The binder covered a patch of a Pseudomonadota nucleotidyltransferase where a helix exposes leucine, phenylalanine and small residues, flanked by acidic side chains and a neighbouring strand. All structures and binding outcomes were computed, and none was measured experimentally.

Target sequence: MRPSVAINLKRAAVRELANRFHTANPRIFGSVLHGTDQDGSDLDVLVDALPGTTLFDLGGLQAELEDLLGVRVDVLTPGDLPPKIRDRVLAEAQPV

Starting minibinder, 85 residues: MEEPKKLFREIAALFERYSELLKELKEAGFDREVHLFSAILNFAKNRNESLAERFEMGMYEVVEEALKDLKAELEDYIGMMEGIL

Folding the sequences together gives this model.
Amino acid sequence: MRPSVAINLKRAAVRELANRFHTANPRIFGSVLHGTDQDGSDLDVLVDALPGTTLFDLGGLQAELEDLLGVRVDVLTPGDLPPKIRDRVLAEAQPV
Amino acid sequence: MEEPKKLFREIAALFERYSELLKELKEAGFDREVHLFSAILNFAKNRNESLAERFEMGMYEVVEEALKDLKAELEDYIGMMEGIL
Repeated sequence: MRPSVAINLKRAAVRELANRFHTANPRIFGSVLHGTDQDGSDLDVLVDALPGTTLFDLGGLQAELEDLLGVRVDVLTPGDLPPKIRDRVLAEAQPV
Repeated sequence: MEEPKKLFREIAALFERYSELLKELKEAGFDREVHLFSAILNFAKNRNESLAERFEMGMYEVVEEALKDLKAELEDYIGMMEGIL
């Protein structure tokens, strides 16, 4: 299944999972944002970590999103984005 | 700046130990745990790389505090994996 199809079916559930794992503002970027995603593509999700969010929370969110959506998911925070692309991704990412 | 450099070396050693434990978990058939702890390792490596960039920019105090937090989390997760095995 294309990641763009999977997320469109489950937008509210994605937002609820982000909240449960102490993150905010789930956003998409990458191939799904640009409409170039293929069957087997990863879903790139950007979240803001709240005060006290741990690496366990972020890893757990990624695992639960993969279970929910049935696709590979890469969760990142702004601080974890590669420096070369950080400003661009932050500017173009769109809310879930 | 001696403290951030020391912390980076300590974290590199923790990454080696973490990777050894992931290999052991995988060999022992703990596939769900490997999935979770691999995701955590990816986040930890990305954060370490971002902190190295900030260190090169001269942000020593902020980097030192963040490295202490990263080290503590890695030590905790290593302990969890050791307890599974």

From the binder's second helix, Leu36, Ala39, Ile40 and Phe43 covered target Leu55, Phe56, Leu58, Gly59 and Val75. At either end, binder His35 hydrogen-bonded to target Glu66 and binder Arg47 formed a salt bridge with target Asp80. From the third helix, Glu73 and Tyr77 hydrogen-bonded to the target backbone at Leu55 and Phe56, respectively. All changes below were made in the binder.

## Candidate 1

Phe43→Trp + Glu73→Arg was compared with the starting design, and the predicted binding advantage stayed with the start. Phe43 had rested against target Leu58, Gly59 and Val75, and Glu73 against target Thr54 and Leu55. The variant could not be placed reliably. A bulkier ring, a lost backbone hydrogen bond or both may have been responsible.

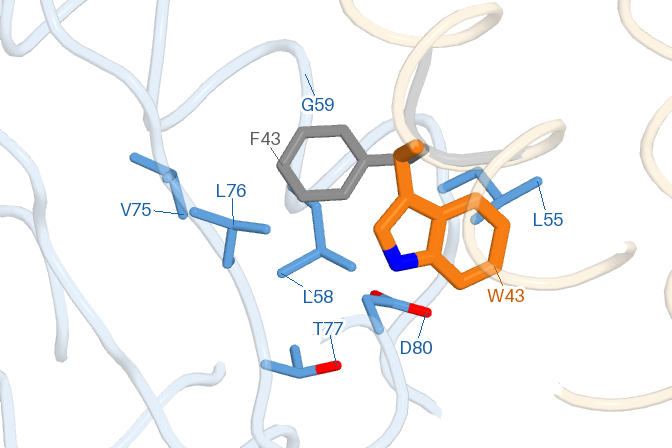
Phe43→Trp, overlaid on the earlier pose near target Leu55, Leu58 and Val75, with the old side chain gray, the new one orange and target residues blue. Here and below, any dashes link polar atoms that lie close in one sampled model; some don't hold up in repeat predictions, and the text doesn't count them.

## Candidate 2

Ser50→Thr + Arg54→Tyr could be called a winner for predicted binding, and both changes were kept. In the second helix, Ser50 had only grazed target Gly79, whereas Thr50 lay against target Asp80 and hydrogen-bonded to its backbone. Arg54 had lacked a steady partner, but Tyr54 met target Pro83, as did binder Met57. Aromatic rings stack well on proline, although this pair alone could not show which change mattered.

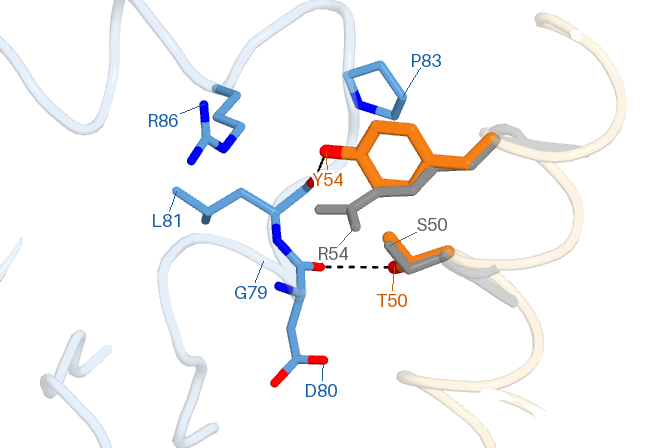
Ser50→Thr + Arg54→Tyr near target Asp80, Pro83 and Arg86, with the old binder overlaid on the new pose.

## Candidate 3

In terms of binding, Thr50→Arg + Glu53→Ile was predicted to be inferior to the best design so far. Thr50 had engaged target Asp80, and Glu53 had leaned on target Pro83. No dependable pose emerged. The long arginine may have fitted poorly, but its effect was not separated from that of the isoleucine.

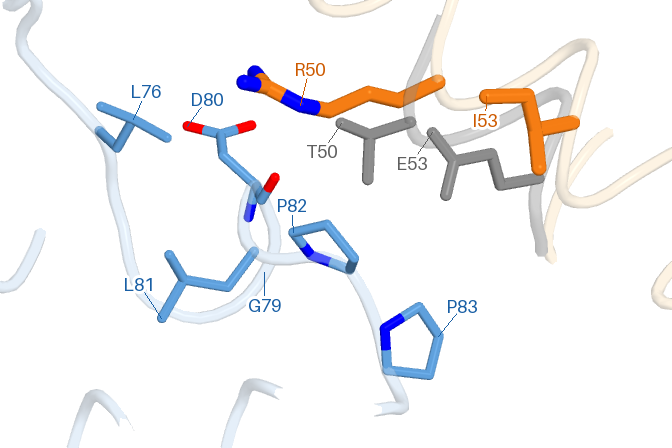
Thr50→Arg + Glu53→Ile beside target Asp80, Leu81, Pro82 and Pro83.

## Candidate 4

Ala39→Lys + Glu53→Leu was classified as strongly affinity-reducing in the predictions. Ala39 had sat against target Gly59 and Glu53 against target Pro83, and the variant's position was uncertain. Alanine facing glycine lets helices approach closely, so lysine plausibly lacked room, though the leucine may also have contributed.

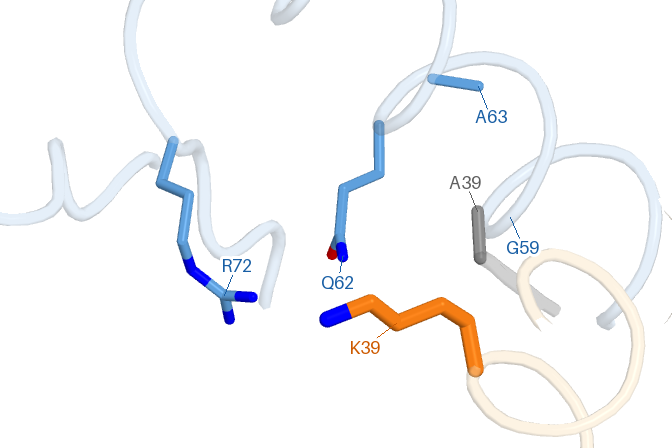
Ala39→Lys opposite target Gly59, Gln62 and Ala63.

## Candidate 5

For Asn42→Ser versus the best design so far, the computed binding advantage went to the variant, which was carried forward. Both side chains made only glancing contact with target Gln62 from the second helix, so the contacts did not explain the gain.

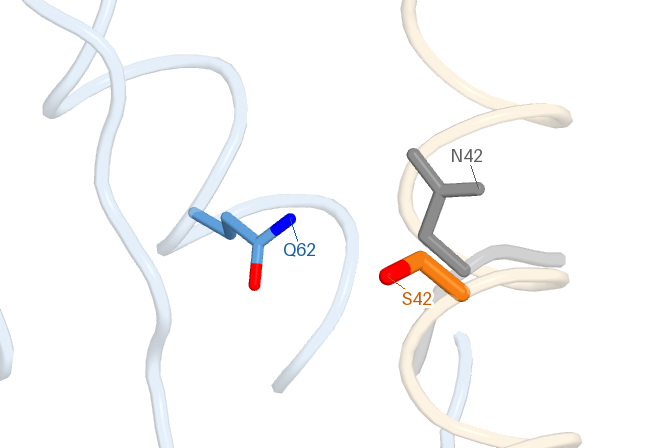
Asn42→Ser next to target Gln62.

## Candidate 6

Thr50→Val was judged neutral for predicted binding, and threonine stayed. Valine gave up the hydrogen bond to the backbone of target Asp80 but still touched that residue and also reached target Leu81. The two side chains have nearly the same shape, suggesting that the bond was dispensable or that added packing made up for it.

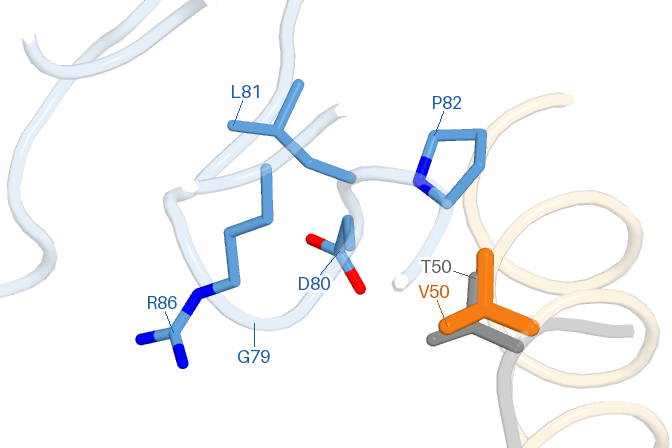
Thr50→Val near target Gly79, Asp80 and Leu81.

## Candidate 7

Leu70→Ala + Glu73→Arg was expected to make binding far inferior to that of the best design so far. In the third helix, Leu70 had just brushed target Leu55, while Glu73 hydrogen-bonded to that residue's backbone. The variant had no trustworthy placement. Arginine cannot replace glutamate as a hydrogen-bond acceptor, and trimming leucine may have loosened the binder's own packing. Glu73→Arg had now appeared in two losing pairs without being isolated.

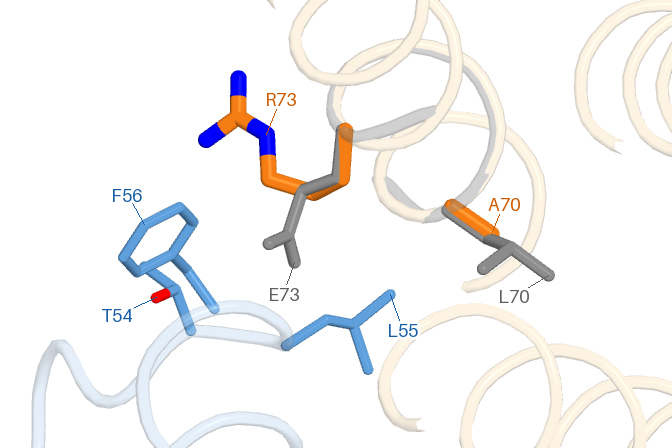
Leu70→Ala + Glu73→Arg, overlaid on the earlier pose beside target Thr54, Leu55 and Phe56.

## Candidate 8

The predictions classed Leu36→Glu + Ala44→Lys as sharply affinity-reducing. Leu36 had lain against target Phe56, and Ala44, also in the second helix, had marginal contact with target Leu55. No reliable complex was obtained. Both changes put charge beside hydrophobic target residues, where shedding water would probably be costly.

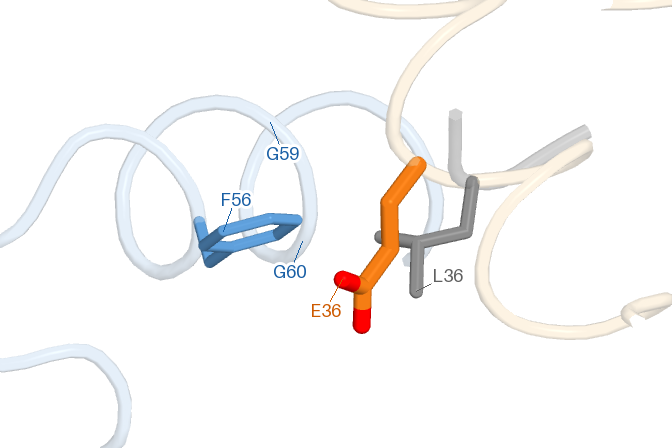
Leu36→Glu near target Phe56, Gly59 and Gly60.

## Candidate 9

When Arg47→Gly was set against the best design so far, predicted binding heavily favored the existing design. Glycine removed the side chain that formed the salt bridge with target Asp80, and the binder's placement became uncertain. Losing that pairing was a likely cause, perhaps compounded by glycine's tendency to destabilize helices.

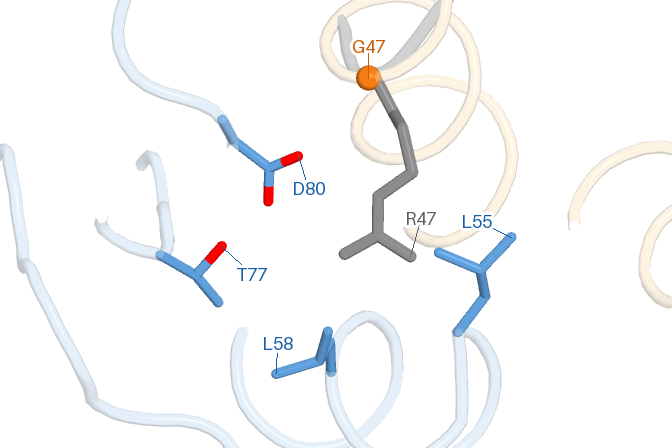
Arg47→Gly, overlaid on the earlier pose near target Leu55, Thr77 and Asp80.

## Candidate 10

Tyr54→Ala came out a loser for modelled binding. In the best design so far, Tyr54 covered target Pro83 and hydrogen-bonded to target Arg86, whereas alanine made no lasting contact. The salt bridge from binder Arg47 to target Asp80 also disappeared. New polar contacts, including a salt bridge from binder Arg32 to target Asp67, apparently did not compensate.

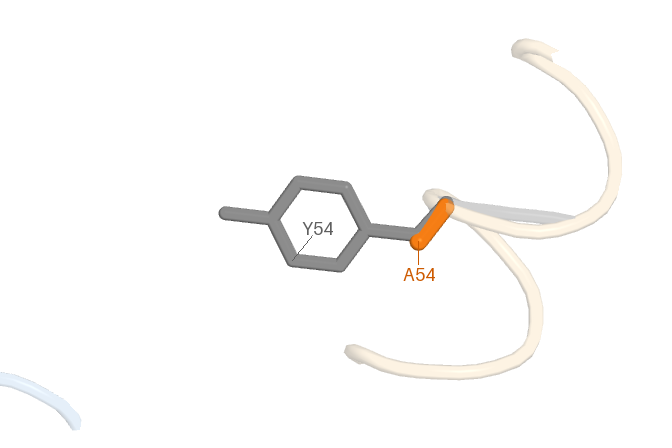
Tyr54→Ala, with the old binder overlaid on the new pose and no target residue close enough to draw.

## Candidate 11

In predicted binding, Met57→Tyr left the binder inferior to the best design so far. Methionine and tyrosine both contacted target Pro83 from the second helix, so the contacts offered no clear reason for the decline.

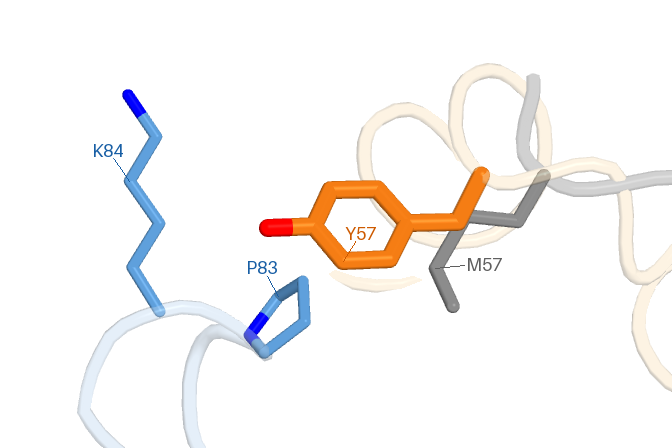
Met57→Tyr beside target Pro83 and Lys84.

## Candidate 12

Leu36→His + Arg47→Met was classified as greatly reducing predicted affinity. Leu36 had met target Phe56 and Arg47 had paired with target Asp80, but the variant's contacts could not be assigned with confidence. Histidine is more polar than leucine, and methionine cannot form a salt bridge, so either change could have accounted for the loss.

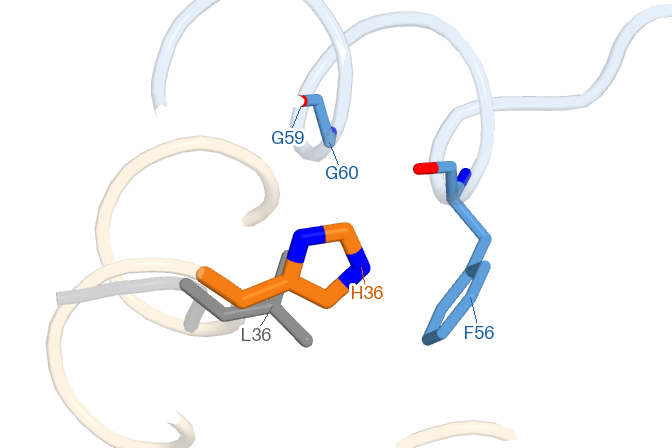
Leu36→His near target Phe56, Gly59 and Gly60.

## Candidate 13

Arg47→Lys versus the best design so far gave a large computed binding advantage to the latter. Lysine preserved the positive charge that had paired with target Asp80, yet no credible pose was found. Together with the glycine result, this suggested a need for arginine's longer reach or its flat guanidinium group, which can engage both oxygens of a carboxylate.

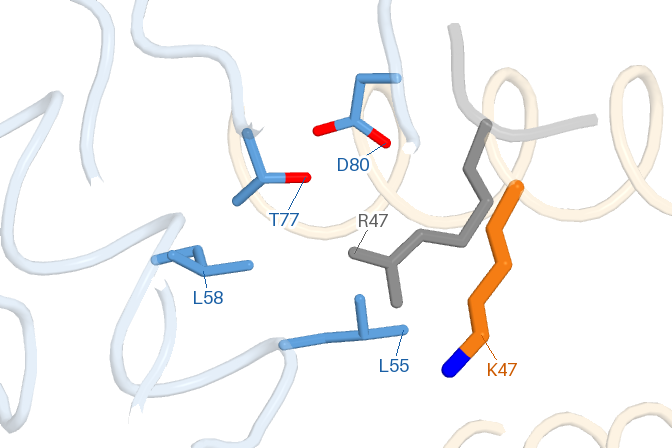
Arg47→Lys among target Leu55, Leu58, Thr77 and Asp80.

## Candidate 14

Tyr54→Gln could be called a loser for predicted binding. Although glutamine can form hydrogen bonds, it held neither target Arg86 nor target Pro83, and binder Phe43 lost contact with target Leu55 and Asp80. As with alanine, the result pointed to the value of tyrosine's ring at this edge of the interface.

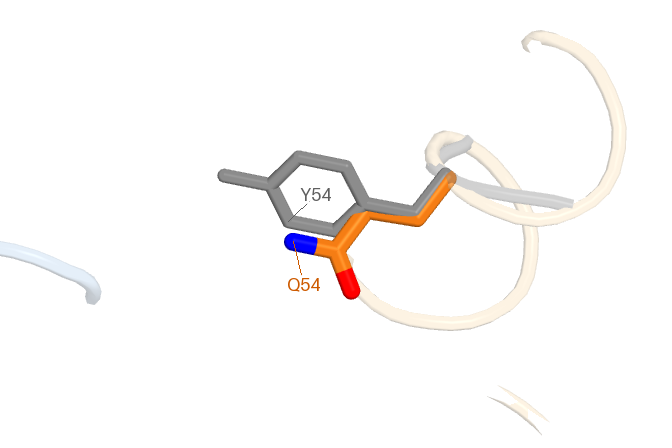
Tyr54→Gln, with the old binder overlaid on the new pose and no target residue within drawing distance.

## Candidate 15

In terms of binding, Leu36→Ser was predicted to fall far below the best design so far. A small polar side chain replaced the leucine that had covered target Phe56, and the binder could no longer be positioned reliably. This single change isolated the importance of Leu36, most likely as a hydrophobic partner for that ring.

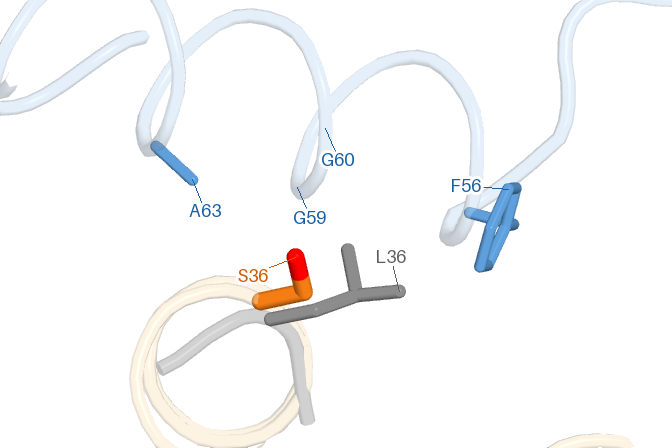
Leu36→Ser near target Phe56, Gly60 and Ala63.

## Candidate 16

Met80→Val was computed to be affinity-neutral and was not adopted. From the third helix, Met80 had only skimmed target Phe56, and valine made no steady contact. That marginal interaction appeared to contribute little in this design.

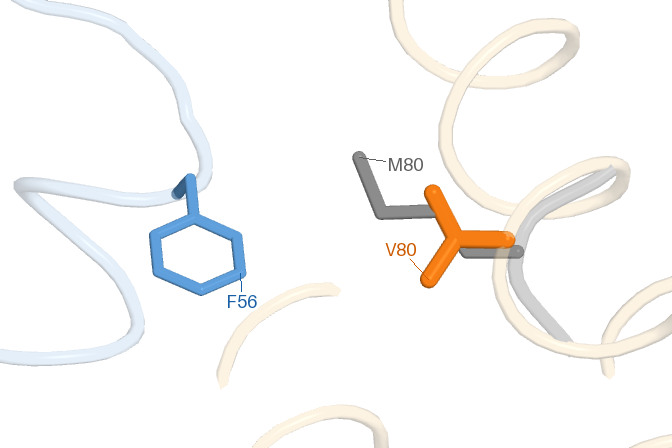
Met80→Val beside target Phe56.

## Candidate 17

For Phe43→Val against the best design so far, a large predicted binding advantage went to the variant, and the change was kept. By this stage, Phe43 spanned target Leu55, Leu58, Val75, Leu76 and Asp80, of which valine retained only Leu55 and Leu58. However, binder Phe37 now reached target Phe56, binder Arg47 settled against target Asp80, and binder His35 traded hydrogen bonds with target Ala63 and Asp67 for one with Glu66. The compact side chain may have let the whole helix seat better.

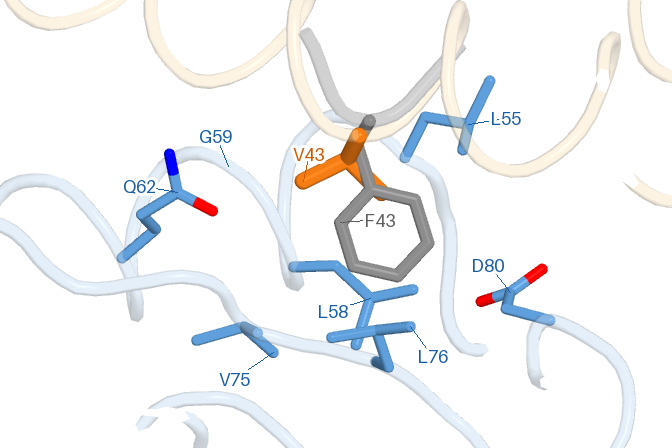
Phe43→Val among target Leu55, Leu58, Val75 and Asp80.

## Candidate 18

Leu36→Ala + Phe37→Leu was judged a loser by a wide margin for predicted binding. Both original residues had contacted target Phe56. Afterwards, Ala36 merely grazed target Ala63 and Leu37 had no stable partner. Binder Met80 also lost target Phe56, and binder Tyr77 lost its packing with target Leu55. Uncovering this hydrophobic patch probably caused the decline, though each change's share was unresolved.

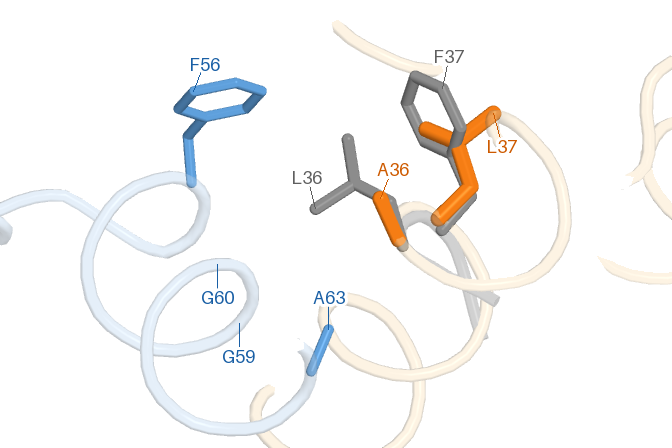
Leu36→Ala + Phe37→Leu near target Phe56, Gly59 and Ala63.

## Candidate 19

Val43→Met was expected to make the binder far inferior in binding to the best design so far. Methionine kept target Leu58 and reached Gly59, Gln62 and Val75, but left Leu55. Packing was also lost between binder Ala39, Ile40 and Arg47 and target Ala63, Gly59 and Asp80, respectively. Like phenylalanine, the longer side chain seemed to make its own contacts at its neighbours' expense.

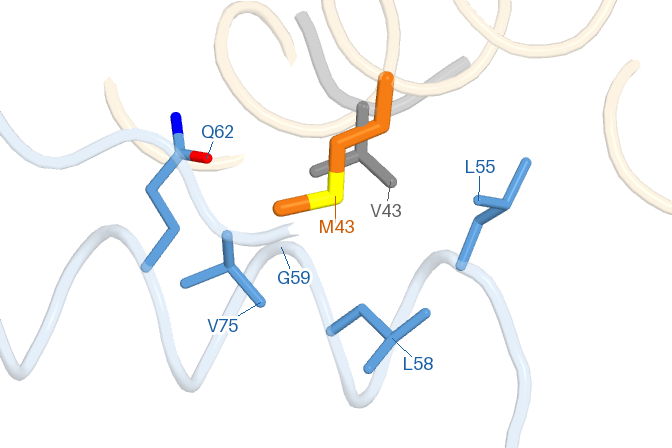
Val43→Met among target Leu55, Leu58, Gly59, Gln62 and Val75.

## Final design and target preferences

The best design overall was candidate 17, carrying Asn42→Ser + Phe43→Val + Ser50→Thr + Arg54→Tyr. It was predicted to bind far better than the start, with a confidently modelled interface.

Final sequence: MEEPKKLFREIAALFERYSELLKELKEAGFDREVHLFSAILSVAKNRNETLAEYFEMGMYEVVEEALKDLKAELEDYIGMMEGIL

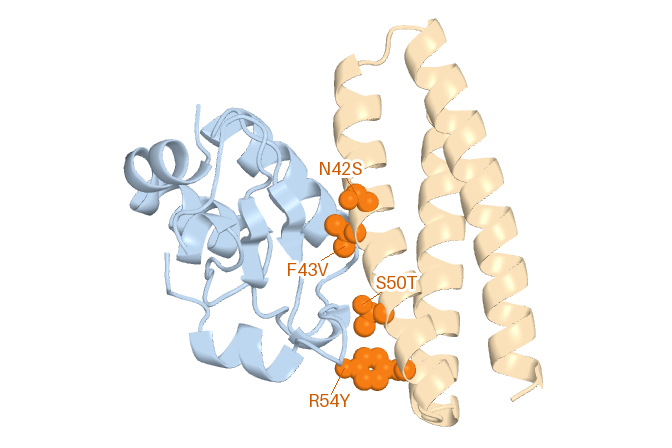
The whole final complex, with the target pale blue, the binder pale orange and side chains that differ from the start as orange spheres.

The predictions favored a close hydrophobic fit over target Leu55, Phe56 and Leu58, supplied by binder Leu36, Phe37, Ile40 and a compact Val43, with small Ala39 opposite target Gly59. They favored arginine specifically at binder position 47 for target Asp80. Near target Pro83, binder Tyr54 and Met57 were preferred to the alternatives tried. Threonine and valine served about equally at binder position 50, and serine outperformed asparagine at 42 for unclear reasons. Binder His35, Glu73 and Tyr77 supplied hydrogen bonds, though none was tested alone.

The changes to avoid, according to the predictions, were small or polar residues at binder position 36, long or bulky ones at 43, and replacement of Arg47 or Tyr54. New charges beside the hydrophobic patch also fared poorly, although only in paired changes. At the centre of this site, the predictions favored a side chain small enough to let its neighbours reach the target.